# Fitting a nanobody to a Proteinivorax flavodoxin

A phenylalanine juts from a helix of the flavodoxin from Proteinivorax, flanked by a valine and a methionine. Nearby lie a loop bearing tryptophan and tyrosine, and helices studded with arginine and lysine. This surface is the target for our binder, a nanobody. All structures and binding outcomes here come from computation, and none from measurement.

Target sequence: MNKTLVVYYSLDGNCKLVAETLADNLDGEVDVVRIEPVKEITGGKFKRYFWGGTQVFMGKEPQIQSINVSVDDYSNIIIGTPVWAWTYSPPIRTFLKENKIKDKNIAMFCCHGGQVGKTLKNLARVLDGNKVTSQTDFFEPATKDKDENQQLIVNWAKELQQLINL

Starting nanobody: QVQLQESGGGLVQAGGSLRLSCAASGTIDDDDLMGWYRQAPGKQREWVAGILRDGFAGYADFVKGRFTISRDNAKNTVFLQMNSLKPEDTAVYYCNRRDYALLDDNDPWGKGTQVTVSS

The predicted pose of the binder on its target:
């Protein structure tokens, strides 16, 4: 029986919305895990771009809370990240360093404010040794064009379901 | 593998300026995230400034507009222009690169260049 893990990091709710919508539209055994940095200190009024960019420039690998699952138990893993400084976020980097993912079917998404950068390209490269079967991006789906973004997420879930059933 | 060598440090009075250079022995990829770091005696190394693809640069809060990072790809060189220097800027300055397409992306640190700001 194929198990699916949806694992994501979300600071402002965009990736959370996508991950939860995917889980609601995928059949079978689907677990959803949010990556939670031990210290999520944000000056909520500061630009996320600036805070995220600073962490990327510093090469931070923030400590994250333990996830309550083993990645080895899943054949399908869906990874979600915000775009920070044109790449995937440091909490996702910590997750990947702490959890070796190999020989899995991988789908990836990112949430952004207008530019994807090298987020999906870099993420696919650090996930070498896996089969990256699908990837896509969403433009601020929690706050913009909600009906259109909802339909995009649901449509992608249908594509993913077909890939999982193979 | 790229070797990075820092230069341009020295002794300067408070309020003065210095321009640091980071010369690469090979080609710096436009995908590379380049940064300047510093380490004062008895303190941990701290990030000073970083530069992404053309036009995007970031700075630590303590910089407060005094420093400017830039890159010259034709010369394989990254610069740090430091103005309005303060005694607390006294440190060894290092450059380094990061590659987010690799999980183990740290190049070895070089010897750095000493900046000393007298009161």
């Amino acid at each position: 029986m194929n198990k699916t893990l949806v694992v994501y990091y979300s600071l402002d709710g965009n990736c959370k919305l996508v991950a939860e919508t995917l889980a609601d539209n995928l059949d079978g055994e689907v677990d959803v895990v949010r990556i939670e940095p031990v210290k999520e200190i944000t000056g909520g009024k500061f630009k996320r771009y600036f805070w995220g960019g600073t962490q990327v420039f510093m090469g931070k690998e923030p400590q994250i809370q333990s996830i309550n699952v083993s990645v080895d138990d899943y054949s399908n893993i869906i990874i979600g990240t915000p775009v920070w400084a044109w790449t995937y976020s440091p909490p996702i980097r910590t997750f990947l360093k702490e959890n070796k993912i190999k020989d899995k079917n991988i789908a990836m998404f990112c949430c952004h404010g207008g530019q994807v950068g090298k987020t999906l390209k870099n993420l696919a490269r650090v996930l070498d040794g896996n089969k990256v079967t699908s990837q896509t991006d969403f433009f601020e789906p929690a706050t913009k064009d909600k009906d259109e973004n909802q339909q995009l997420i649901v449509n992608w879930a249908k594509e993913l379901q077909q890939l999982i059933n193979l | 593998q790229v070797q990075l060598q820092e230069s341009g440090g020295g002794l300067v009075q408070a309020g003065g300026s210095l321009r640091l250079s980071c010369a690469a022995s090979g080609t710096i990829d436009d995908d590379d995230l380049m940064g300047w770091y510093r380490q004062a005696p008895g303190k941990q190394r701290e990030w000073v400034a970083g530069i992404l693809r053309d036009g995007f640069a970031g700075y630590a809060d303590f910089v407060k507009g005094r420093f400017t990072i830039s890159r010259d790809n034709a010369k394989n060189t990254v610069f740090l222009q430091m103005n309005s220097l303060k005694p607390e800027d006294t440190a060894v300055y290092y450059c380094n690169r990061r590659d987010y397409a690799l999980l183990d992306d740290n190049d070895p640190w070089g010897k750095g260049t000493q900046v000393t700001v007298s009161s």

Residues are numbered sequentially along each chain, not by an antibody scheme. At the start, the phenylalanine, target F57, meets binder L33 in CDR1, L52 in CDR2, and Y37 and W47 in the framework. CDR3, the third binding loop, reaches across to target Y88, R93 and K97. Each variant is built from and compared with the current lead, the best design so far.

1. What do L33M in CDR1 and D54Y in CDR2 do together? Binder L33 rests against target V56 and F57, while D54 has no lasting contact. The pair is predicted to stabilize the complex, and this variant becomes the current lead. M33 touches the same residues as the leucine, and Y54 finds no steady partner. Flexible methionine may fit the hydrophobic patch better, though this variant alone cannot separate the substitutions.

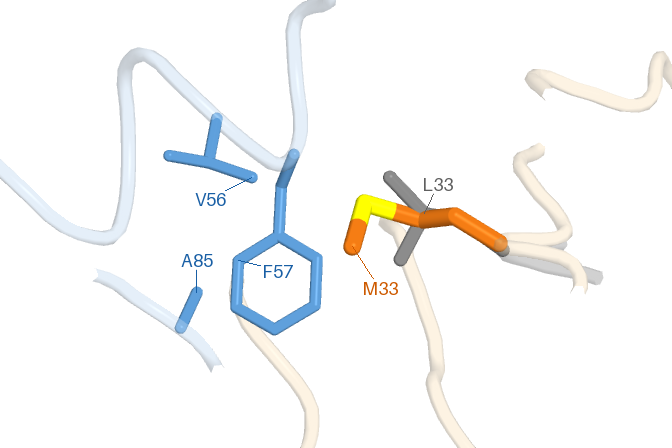
L33M beside target V56, F57 and A85, with the old side chain in gray, the new one in orange and target residues in blue. Dashes in these pictures mark polar contacts in a single prediction; the description keeps to bonds found in a majority of the models.

2. How does CDR2 respond to G50L, L52Y and F56H? Binder G50 grazes target F57, L52 lies against F57 and W86, and binder F56 also leans on W86. The combination is predicted to be very damaging. No reliable bound arrangement emerges. Larger side chains may crowd target F57, but no single substitution can be blamed.

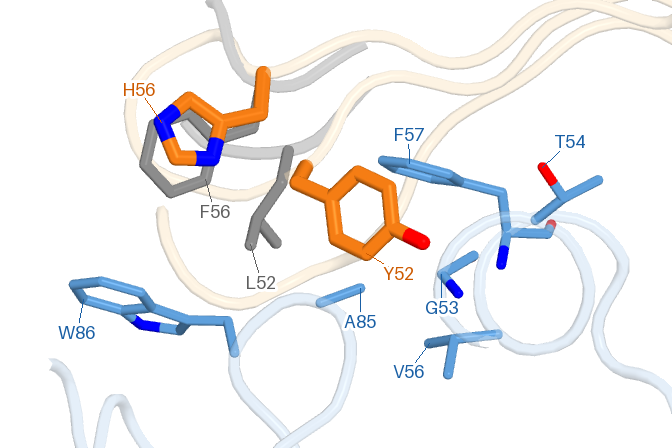
L52Y and F56H, overlaid on the earlier design's pose, near target F57, A85 and W86.

3. What happens with Y100L and L103F in CDR3? Binder Y100 nestles among target V56, T87, Y88 and R93, hydrogen bonding to the V56 backbone and, through its own backbone, to Y88. Binder L103 touches target R93, L96, K97 and V126, and its backbone bonds to R93. This variant underperforms in silico. L100 retains only target T87, and F103 sits against V56 and R93. New links, from binder D99 to target R125 and binder A101 to target Y88, apparently cannot make up for the losses.

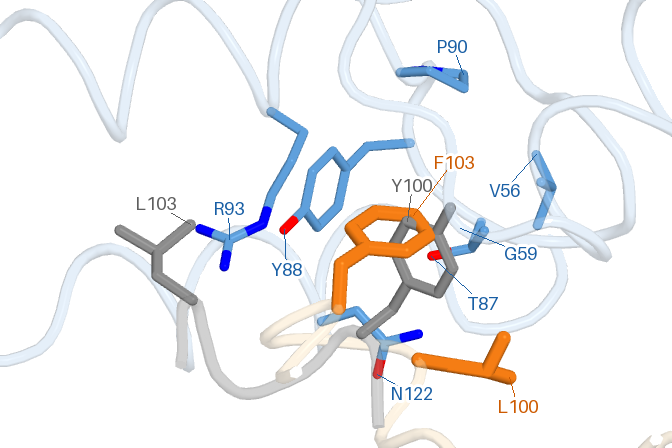
Y100L and L103F among target V56, T87, Y88 and R93.

4. What about G50R alone? This CDR2 glycine only brushes target F57. The substitution is computed to be strongly unfavorable. With no dependable model of the complex, the reason is an inference: a long, charged side chain probably has no room beside the aromatic ring.

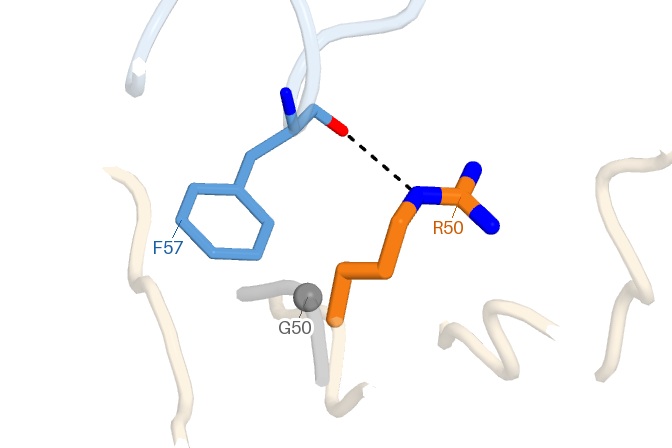
G50R next to target F57.

5. How does L103R fare? The CDR3 leucine lies against target L96, V126, R93 and K97. Arginine here is expected to hurt. It just skims target V126, and the backbone bonds from binder positions 102 and 103 to target R93 vanish. Binder Y100 trades its bond to the target V56 backbone for one to Y88, while binder D99 pairs with target R125. A positive charge likely suits this greasy, positively rimmed spot poorly.

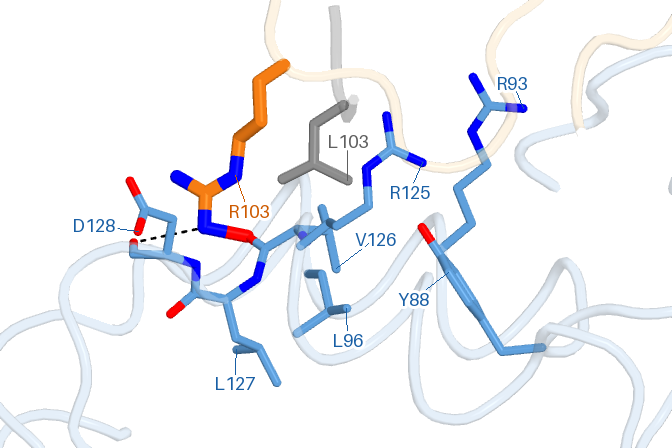
L103R near target R93, L96, R125 and V126.

6. What comes of combining I51V, R98E and D104A? In the current lead, binder I51 in CDR2 grazes target F57, while in CDR3 R98 rests on target G59 and D104 lightly touches target R93. The trio is predicted to destabilize the complex severely. No convincing placement results. Altering two CDR3 charges may upset the loop, but the individual effects are unknown.

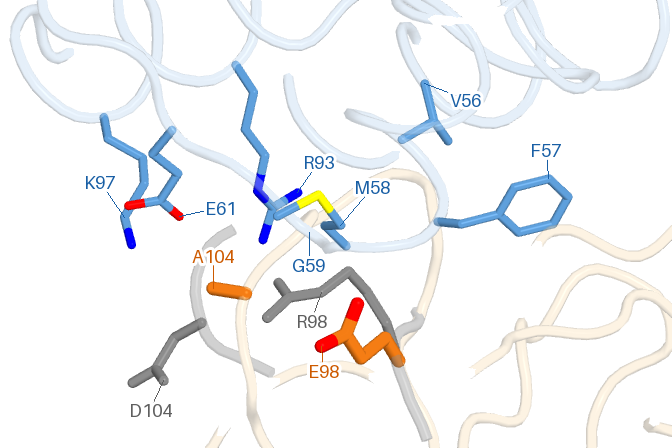
R98E and D104A, superimposed on the earlier design's pose, with target G59, E61, R93 and K97.

7. What if M33L restores the original CDR1 residue while Y54 stays? Binder M33 contacts target V56 and F57. The reversal is computed to be unfavorable. Leucine now reaches only F57, and binder Y100 loses its bond to target V56, although binder Y37 gains a bond to target M58 and binder L52 meets target A85. This isolates position 33 and suggests that methionine contributes to the first variant's gain.

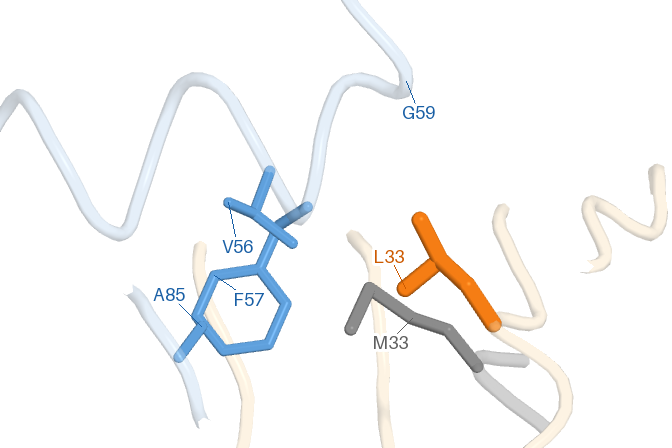
M33L beside target V56, F57, G59 and A85.

8. How does CDR3 take R98L, Y100I and A101G? Binder R98 touches target G59, Y100 bonds to target V56 and Y88, and A101 leans on target R125. Together these substitutions are expected to hurt badly. The nanobody cannot be placed with confidence. Losing the tyrosine is a plausible cause, and glycine may loosen the loop, but the effects are entangled.

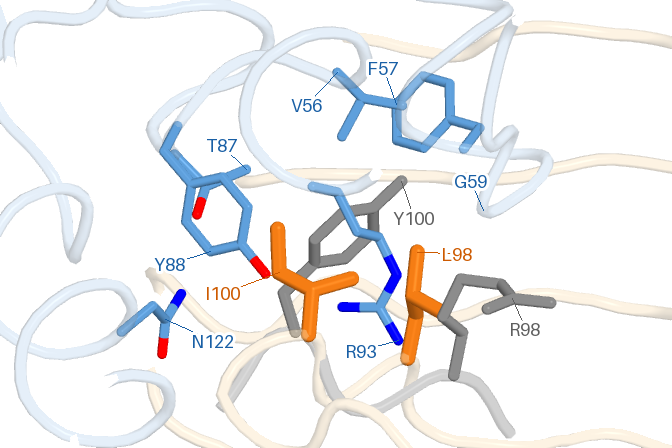
Y100I and R98L near target V56, G59, Y88 and R93.

9. What does Y100Q do by itself? The binder's tyrosine fills the space among target V56, T87, Y88 and R93. Glutamine underperforms by a wide margin in silico. There is no trustworthy complex to inspect, but a small polar amide probably cannot replace the ring's broad packing surface, even though it can hydrogen bond.

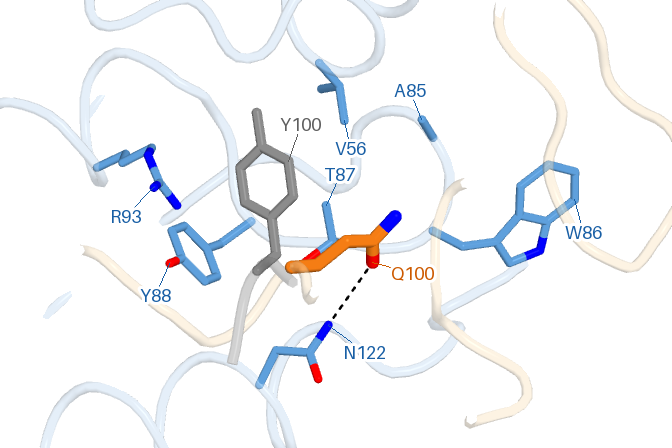
Y100Q among target V56, T87, Y88 and R93.

10. Where does L102W take the design? This CDR3 leucine engages the target through a backbone hydrogen bond to R93. Tryptophan is predicted to be highly damaging, and no clear binding mode remains. The contacts do not explain this, since tryptophan offers the same backbone. Its bulk may distort the loop.

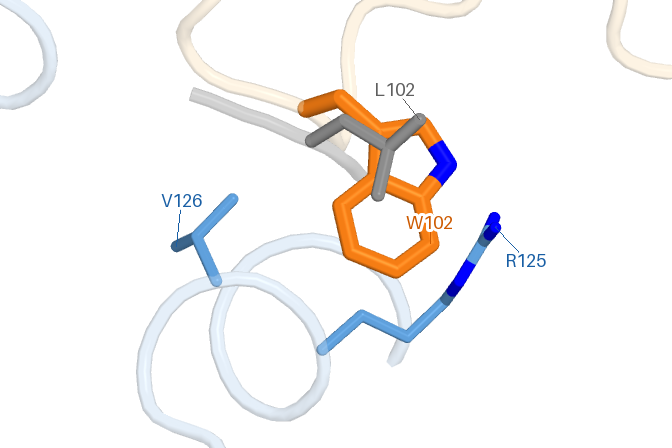
L102W near target R125 and V126.

11. How does Y100M compare with the current lead? Binder Y100 both packs and hydrogen bonds between target V56 and Y88. Methionine is predicted to destabilize the complex. It keeps target T87, Y88 and R93, including the backbone bond to Y88, but loses V56 entirely. A hydrophobic chain seems to do part of the job, lacking the ring and hydroxyl to finish it.

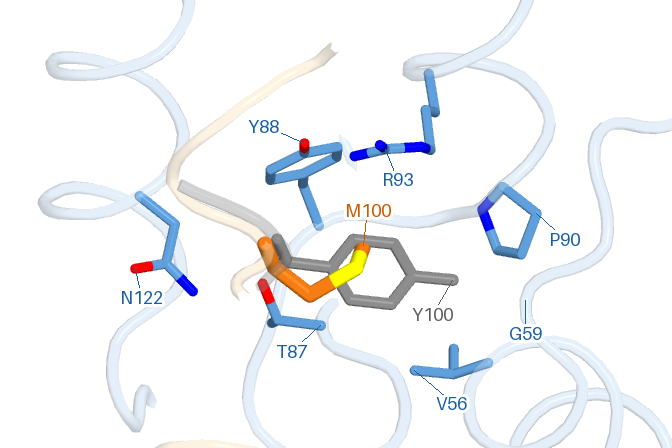
Y100M with target V56, T87, Y88 and R93.

12. What is the effect of R98K? The CDR3 arginine lies against target G59. The swap is computed to be unfavorable. Lysine makes no persistent contact, and binder Y100 loses its bond to target V56. New links from binder D99 to target R125 and from the Y100 backbone to target R93 seem not to compensate. Positive charge alone is apparently not what this position needs.

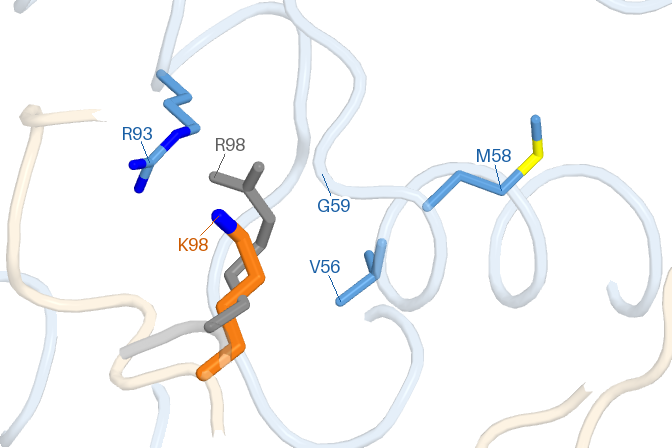
R98K near target V56, M58, G59 and R93.

13. What follows from G58I in CDR2? The binder's glycine makes only glancing contact with target F57. Isoleucine is predicted to be advantageous and joins the current lead. It settles against target F50, G53, T54 and F57, probably filling vacant space along the helix. Elsewhere, binder D32 forms a salt bridge with target K118, binder R53 meets target W86, and binder R98 bonds to the target F57 backbone.

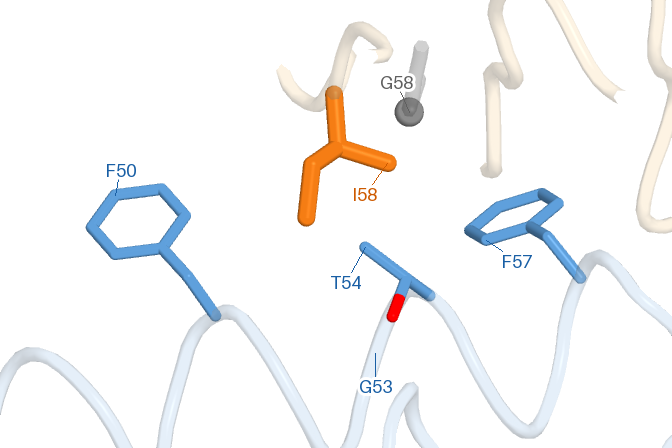
G58I beside target F50, G53, T54 and F57.

14. What do D32R in CDR1 and L52F in CDR2 bring? Binder D32 pairs with target K118, and L52 sits against target F57 and W86. The variant is computed to be very unfavorable. It yields no credible bound structure. Arginine may repel the lysine, phenylalanine may crowd the aromatic rings, or both.

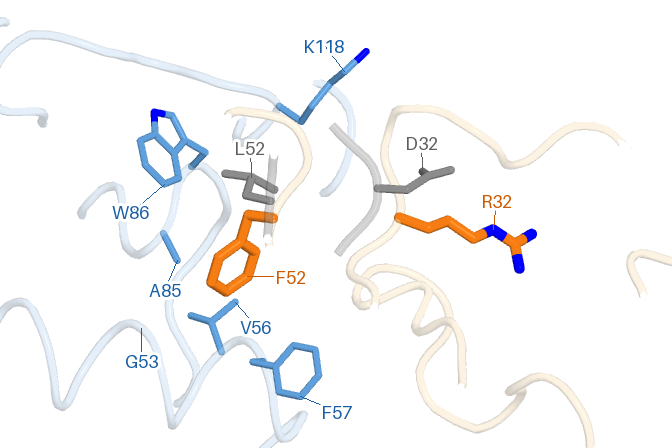
L52F and D32R near target F57, W86 and K118.

15. How do Y54D, A57T and R98I play out? Binder Y54 and A57, in CDR2, have no steady partners, while R98 touches target G59 and bonds to the backbone of F57 and M58. The variant outperforms the current lead in silico and replaces it. D54 and T57 also lack steady contacts, but I98 presses against target F57. Binder Y37 gains packing with target F57 and M58, and binder W47 takes over target G53 from I58. The salt bridge from binder D32 is lost, as is M33's contact with target V56. A snugger hydrophobic enclosure of F57 may explain the gain, though no substitution is isolated.

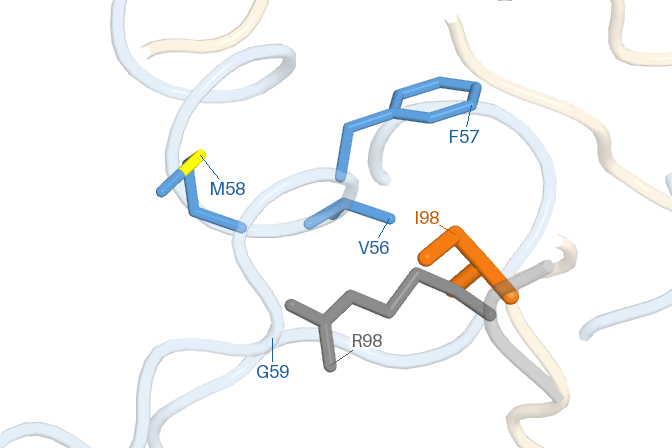
R98I beside target V56, F57, M58 and G59.

That variant is the best overall, differing from the start by L33M, A57T, G58I and R98I. It far outperforms the starting nanobody in silico, although confidence in its predicted interface is only moderate.

Final nanobody: QVQLQESGGGLVQAGGSLRLSCAASGTIDDDDMMGWYRQAPGKQREWVAGILRDGFTIYADFVKGRFTISRDNAKNTVFLQMNSLKPEDTAVYYCNRIDYALLDDNDPWGKGTQVTVSS

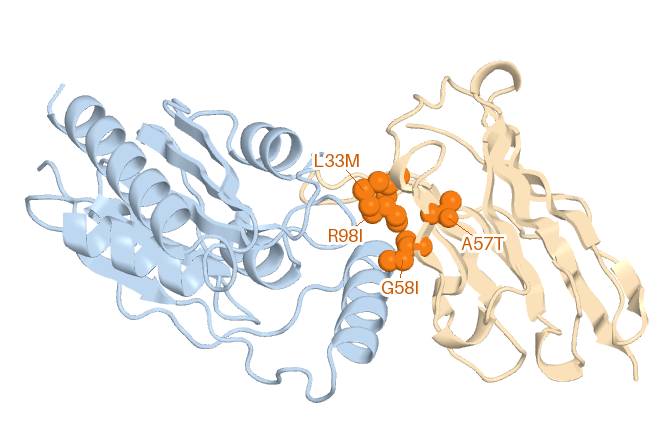
The whole final complex, with the target in pale blue, the binder in pale orange and side chains that differ from the start as orange spheres.

The predictions favor a binder that surrounds target F57 and its helix with hydrophobic side chains. In the final model these are binder M33, Y37, W47, L52, I58 and I98, with L52, R53 and F56 covering target W86. Single substitutions support methionine over leucine at 33 and isoleucine over glycine at 58, whereas isoleucine at 98 is supported only in combination.

In CDR3, they favor tyrosine at 100 to span target V56 and Y88, leucine at 103 against target L96 and V126, and a loop shape that lets the backbone at 102 and 103 bond to target R93. They argue against arginine at binder positions 50 and 103, tryptophan at 102, lysine at 98, and glutamine or methionine at 100. Enlarging binder L52 or reversing the charge of D32 also looks risky, though that evidence comes only from combined substitutions.